A minibinder against a Parcubacteria DUF4178 domain-containing protein

The binder covered a patch of strands and adjoining loops on its target, a DUF4178 domain-containing protein from the Parcubacteria group. Valine and leucine side chains lay on this surface alongside several serines, an arginine and lysines. All structures and outcomes here were computed rather than measured, with each effect resting on how a structure prediction rated the interface.

Target sequence: MKYNEVMKVGPGTVLLVNSELFQVLRVSGYKCRTASWLNLAARTSSGGEKVLELSDGDIRLWRQVFDLSGVSPATESVDYHGHHFEVDESRVRAKTVTRNVAGKDVQEDSVTSVYVDEKDESVLLSIETKGEKLFVWYSNKMVSPKNIKTSK

The 71-residue starting design: MKSVEEILEGYTVLSPFVFPFDDDNFIIVIFLEDEDGEKYVLLLTSDGNRVLAQDQEEKDEFVEKYFDELQ

Predicted starting complex, target first:
Amino acid sequence: MKYNEVMKVGPGTVLLVNSELFQVLRVSGYKCRTASWLNLAARTSSGGEKVLELSDGDIRLWRQVFDLSGVSPATESVDYHGHHFEVDESRVRAKTVTRNVAGKDVQEDSVTSVYVDEKDESVLLSIETKGEKLFVWYSNKMVSPKNIKTSK
Amino acid sequence: MKSVEEILEGYTVLSPFVFPFDDDNFIIVIFLEDEDGEKYVLLLTSDGNRVLAQDQEEKDEFVEKYFDELQ
């Protein structure tokens, strides 16, 4: 697909992303002072949820991390599973609008800190508070729009 | 060739997912575990093809082949 076509994907759409099936469950628009971006949260054929983050022509793949040992949202660095992450963006505040398959719009505030592995700048950890919930996201992969397919 | 029911007899079904591409075309993904705790995935297509896989490469090849046939 082209990047602008991926931006138009709605809830319920099935994508093939690098040979993995993604069923989009919800689409979230994020807006902070300096930027806006789009998250496609999907159930995948590997079991579990992943996020395609669309920002400025780039698509980053995130997966949720559930082992929160050693993770704190208010630090300059995080040690996680033998990797040392240093803060890249701290406590970015965004307004979000999320649409799901049921068509309900949910507005929430998000606070996100992004960390980069000191040894590998392609590896990121994200700590997000959205509403009252805490999420930790891991990414080591960008996705080319050319590697995203749909049935039509 | 074994039926889906016959394939499933030796396994605990963990979770099934349906990936509907359009009204007529879908893949069903069924996560399975055997008595020894080994994990497998059964993939079923709407056109009657299937694979019982443990290896990620085998799963990827099956899914890619089905998508290529839809194009």

Each mutant was made from and compared with the reference, meaning the best design up to that point.

The first mutant carried Asp23Asn, at a binder loop residue with no lasting target contact. The prediction was that the swap left binding about unchanged, and it was not kept. Asn23 also stayed clear of the target, which probably explains why the charge mattered little.

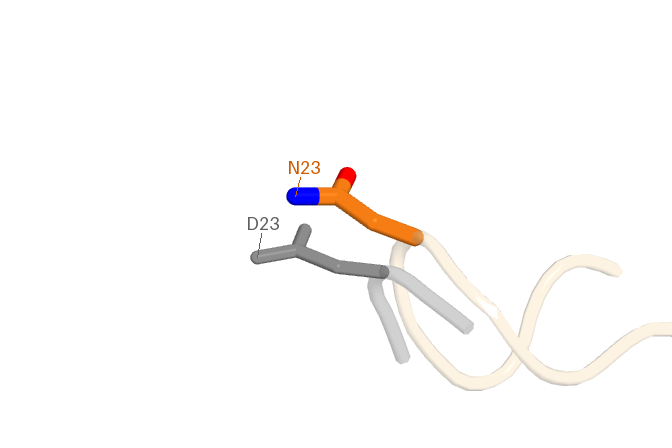
Asp23Asn, with the old side chain gray and the new one orange; target residues, blue in close-ups, are too distant to appear here. Only one of the repeated predictions is pictured each time, with dashes for its possible hydrogen bonds; only those that persist from model to model count as bonds in the text.

Asp22Thr and Val29Gln changed binder strand residues that grazed target Lys152 and Ser45, respectively. The mutant's predicted grip loosened, and it could not be placed confidently on the target. A polar glutamine may have disturbed the hydrophobic face of the binder's sheet, but neither swap was tested alone.

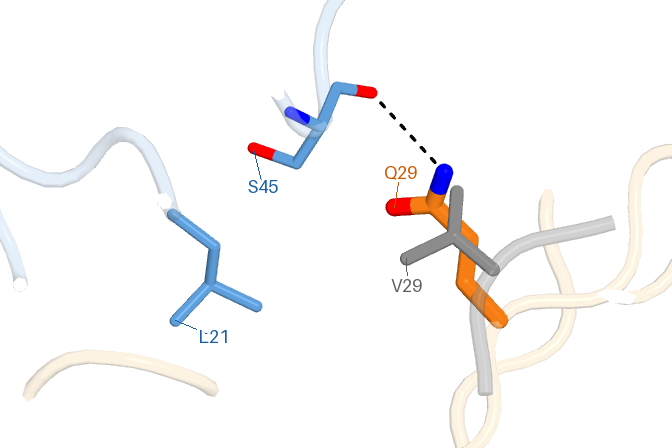
Val29Gln with target Leu21 and Ser45.

Phe31Leu came with Glu64Ser. Binder Phe31, on the second strand, lay against target Ser46 and Gly47, while Glu64, on the second helix, hydrogen-bonded to target Ser19 and formed a salt bridge with Lys149. The pair was a predicted loss for binding and gave no reliable arrangement. Serine lacks glutamate's reach and charge, a plausible cause, though the leucine may have contributed.

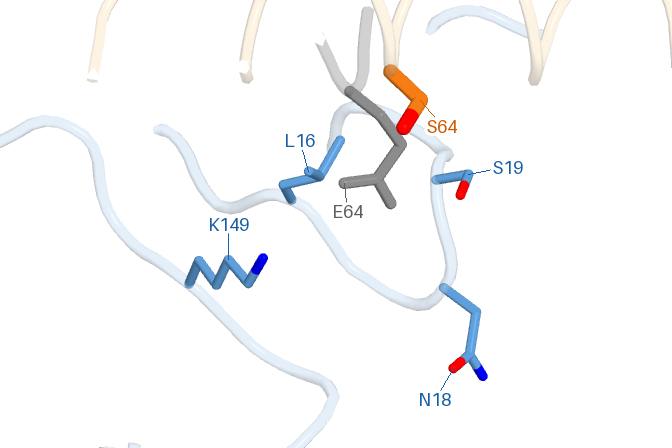
Glu64Ser with target Leu16, Asn18, Ser19 and Lys149.

Phe67Gly and Asp68Trp altered the second helix, where Phe67 rested on target Leu16, Leu21 and Lys149 through Ser151, and Asp68 paired with Lys149. With these swaps, the modelled binder held the target less firmly, and its position became uncertain. Losing a broad ring contact and a charge pair together probably hurt, and glycine also tends to destabilize helices.

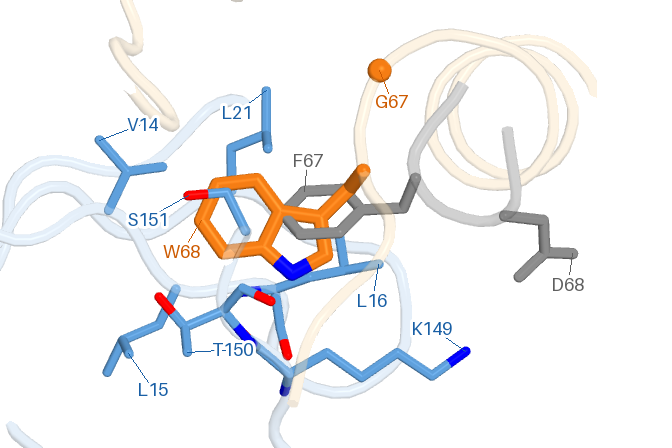
Phe67Gly and Asp68Trp, overlaid on the reference pose, with target Leu16, Leu21 and Lys149 among the residues drawn.

Phe17Asp replaced a first-strand ring that leaned on target Arg43. The swap was predicted to weaken binding, and no dependable placement emerged. Although aspartate might have paired with the arginine, the result suggested that nonpolar contact or a good strand-forming residue mattered more.

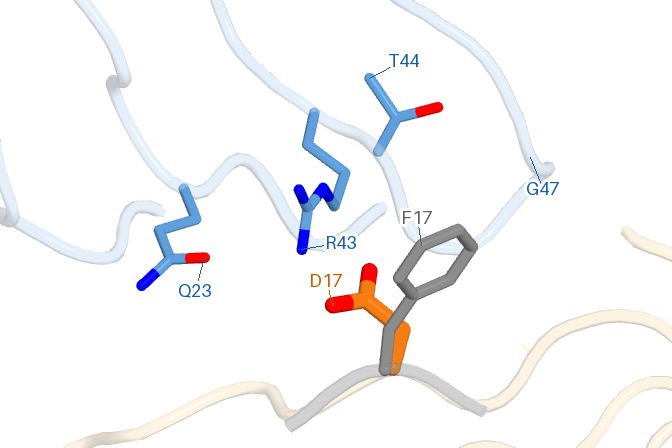
Phe17Asp, overlaid on the reference pose, with target Gln23, Arg43, Thr44 and Gly47.

Phe17Leu and Phe21Leu replaced that same ring and another that touched target Val14, Leu21 and Ser151. The computed grip tightened, and this mutant replaced the starting design as the reference. Binder Leu17 still met Arg43, while binder Leu21 kept Val14 and Ser151, left target Leu21 and gained a backbone hydrogen bond to Ser151. Binder Glu64 also reached target Leu16, and Phe19 lost target Phe22. The smaller side chains may have let the strand settle better, though the credit could not be divided.

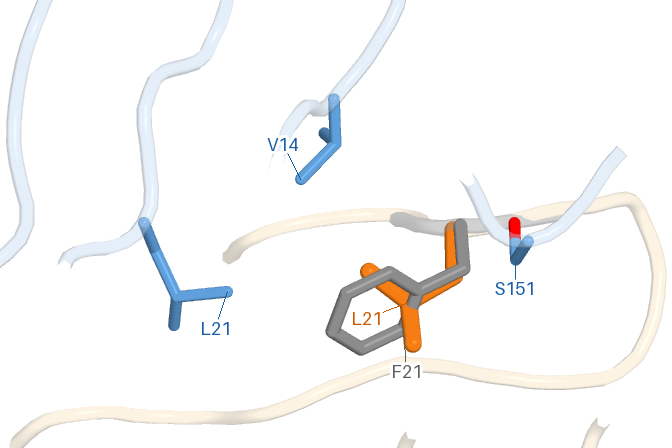
Binder Phe21Leu with target Val14, Leu21 and Ser151.

Lys59Arg changed a second-helix residue that made no consistent target contact. It was predicted to be roughly binding-neutral and was not carried forward. The arginine kept the charge and likewise found no partner, so the interface presumably felt little difference.

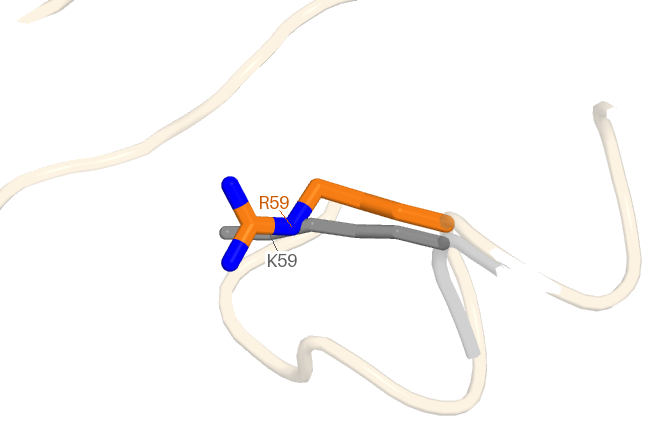
Lys59Arg, with no target residue near enough to draw.

Leu17Tyr and Phe67Tyr changed the binder residue beside target Arg43 and the ring over target Leu16, Leu21, Lys149 and Thr150. With both tyrosines, the modelled binder held the target far less firmly. Tyr17 still touched Arg43, and Tyr67 hydrogen-bonded to the Thr150 and Ser151 backbone but lost target Leu21. Binder Val18 lost its backbone bond to Arg43, and Val63 and Glu64 came away from target Leu16. The new bonds apparently could not repay the disturbed fit, for which either swap might have been responsible.

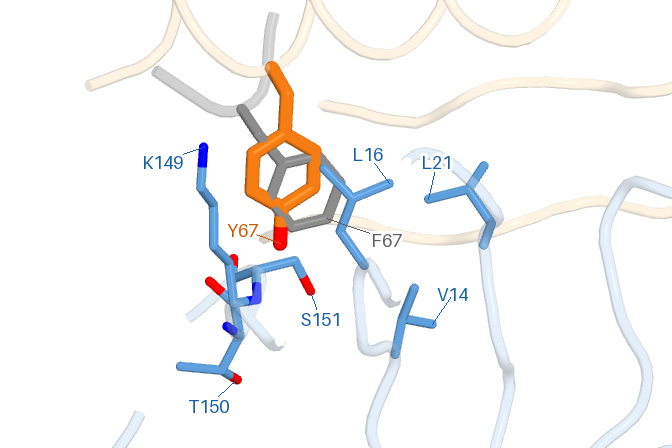
Phe67Tyr with target Val14, Leu16, Leu21 and Lys149 through Ser151.

Asp22Phe and Asp68Asn removed two binder charges, one brushing target Ser151 and the other paired with Lys149. The prediction was weaker binding. Binder Phe22 lay against Ser151 and Lys152 and made a backbone bond to Ser151, but binder Leu21 lost its own, and Phe19 left target Val14. Asn68 held Lys149 by a hydrogen bond alone. Either the missing salt bridge or the altered strand contacts could have explained the decline.

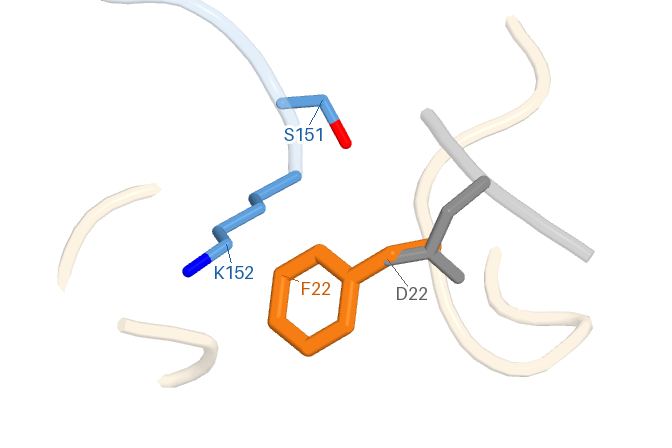
Asp22Phe with target Ser151 and Lys152.

Asp60Ala and Gln71Thr changed a helix residue resting on target Ser19 and the binder's last residue, which hydrogen-bonded to the target's Thr150 backbone. The predicted grip neither tightened nor loosened appreciably, so the reference stayed. Ala60 only skimmed Ser19, and Thr71 met Ser151 instead, suggesting that the original contacts were dispensable.

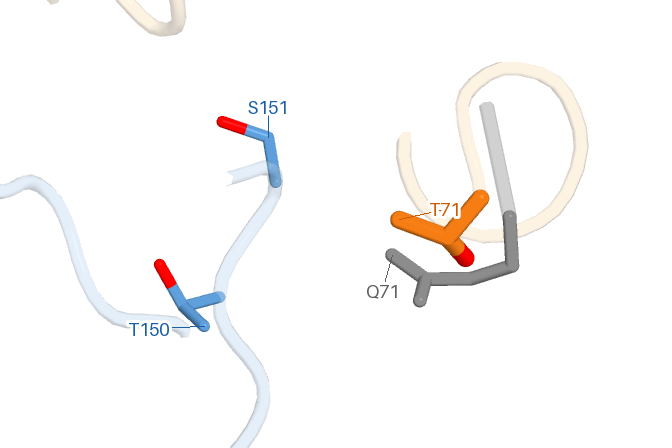
Gln71Thr with target Thr150 and Ser151.

Asp60Ser changed that same neighbor of target Ser19 on its own. It was computed to be about binding-neutral and was not kept. Ser60 scarcely reached Ser19, and binder Glu64 lost its bond to that residue's backbone, so this edge of the interface seemed tolerant of small losses.

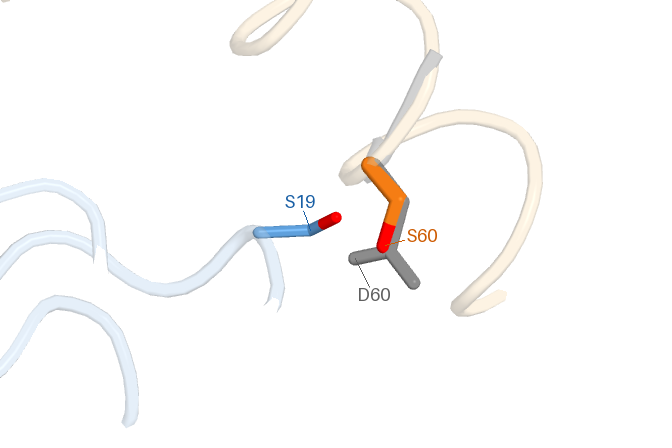
Asp60Ser with target Ser19.

Ile27Thr and Val63Tyr changed a strand residue and a helix residue that both touched target Leu21, with Val63 also meeting Leu16. With these swaps, the binder was predicted to hold the target far less firmly, and it had no trustworthy placement. Added polarity at one position, added bulk at the other, or both, probably disrupted the hydrophobic cluster.

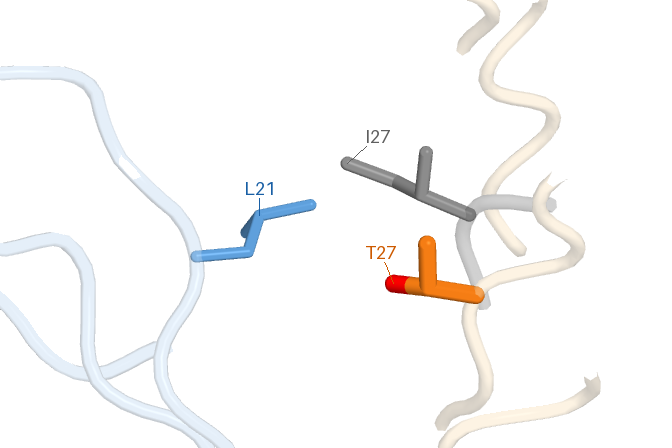
Ile27Thr, overlaid on the reference pose, with target Leu21.

Phe19Trp and Pro20His lay in the binder's first strand. Phe19 spread across target Val14, Leu21, Gln23, Thr44 and Ser45, while Pro20 grazed Val14 and Gln23. The pair was predicted to weaken binding greatly, leaving the new contacts uncertain. Tryptophan may have been too large for the site, or losing proline may have reshaped the strand.

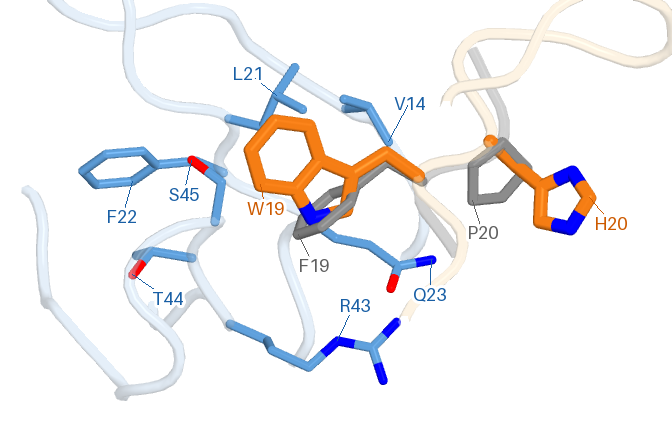
Phe19Trp and Pro20His, overlaid on the reference pose, with target residues including Val14, Leu21, Gln23 and Ser45.

Pro16Glu and Phe31His changed a first-strand residue without stable target contact and the ring lying on target Gly47. The modelled grip tightened, and both swaps entered the reference. His31 hydrogen-bonded to the backbone of target Ser45 and rested on Ser46, while binder Leu17 gained contact with Ser45. A polar ring plausibly suited this serine loop, although Glu16, still off the target, could have helped indirectly.

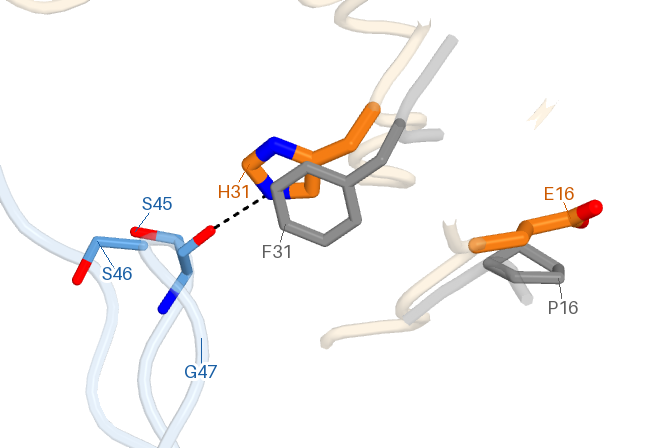
Phe31His and Pro16Glu with target Ser45, Ser46 and Gly47.

Glu64Lys reversed the charge of the binder residue that touched target Leu16, hydrogen-bonded to Ser19 and paired with Lys149. It was a large predicted loss for binding. Lys64 retained only a faint contact with Leu16. The likely cause was the loss of those polar bonds, compounded by repulsion from Lys149.

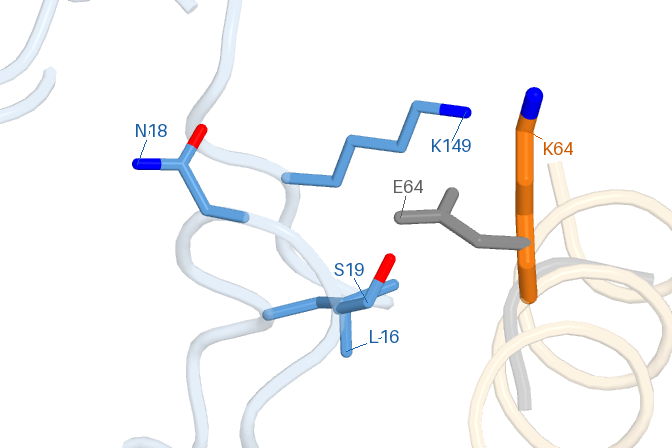
Glu64Lys with target Leu16, Asn18, Ser19 and Lys149.

Asp22Ser changed the binder aspartate that lightly touched target Ser151. With it, the modelled binder held the target more firmly, and the swap was kept. Ser22 itself still only brushed Ser151. Binder Pro20 gained target Val14, and Phe67 gained Leu15 and Ser151, while binder Leu17, Leu21 and Val63 lost links to target Ser45, Ser151 and Leu16, respectively. These mixed changes did not clearly explain the gain.

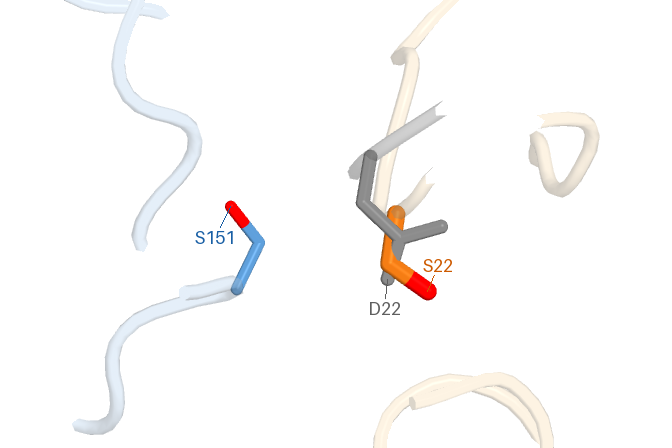
Asp22Ser with target Ser151.

The best design combined Pro16Glu, Phe17Leu, Phe21Leu, Asp22Ser and Phe31His. Its interface was modelled with confidence, and its predicted binding was far better than that of the start.

Final sequence: MKSVEEILEGYTVLSELVFPLSDDNFIIVIHLEDEDGEKYVLLLTSDGNRVLAQDQEEKDEFVEKYFDELQ

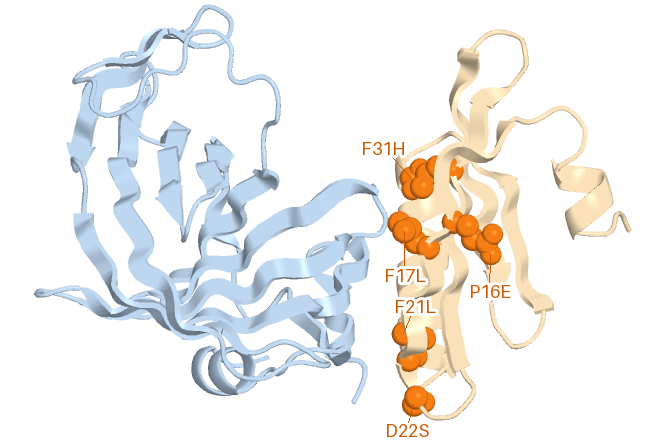
The final complex, with the target pale blue, the binder pale orange and side chains that differ from the start as orange spheres.

Overall, the predictions favored a hydrophobic center over target Val14, Leu16 and Leu21, supplied by binder Phe19 and Phe67 and the aliphatic Leu21, Ile27 and Val63. Around it they favored acidic side chains facing target Lys149, most clearly Glu64, which also bonded to Ser19, and more tentatively Asp68. Binder Val18 made a backbone bond to target Arg43, and His31 offered a hydrogen bond to the Ser45 loop, though histidine's benefit was seen only alongside another swap. Binder position 17 did well with a nonpolar residue and position 22 with a small, neutral serine, while 23, 59, 60 and 71 tolerated the swaps tried.

The predictions argued directly against lysine at 64 and aspartate at 17. On the evidence of paired swaps, they also disfavored making the central positions 19, 27, 63 and 67 bulkier or more polar, or removing the ring at 67.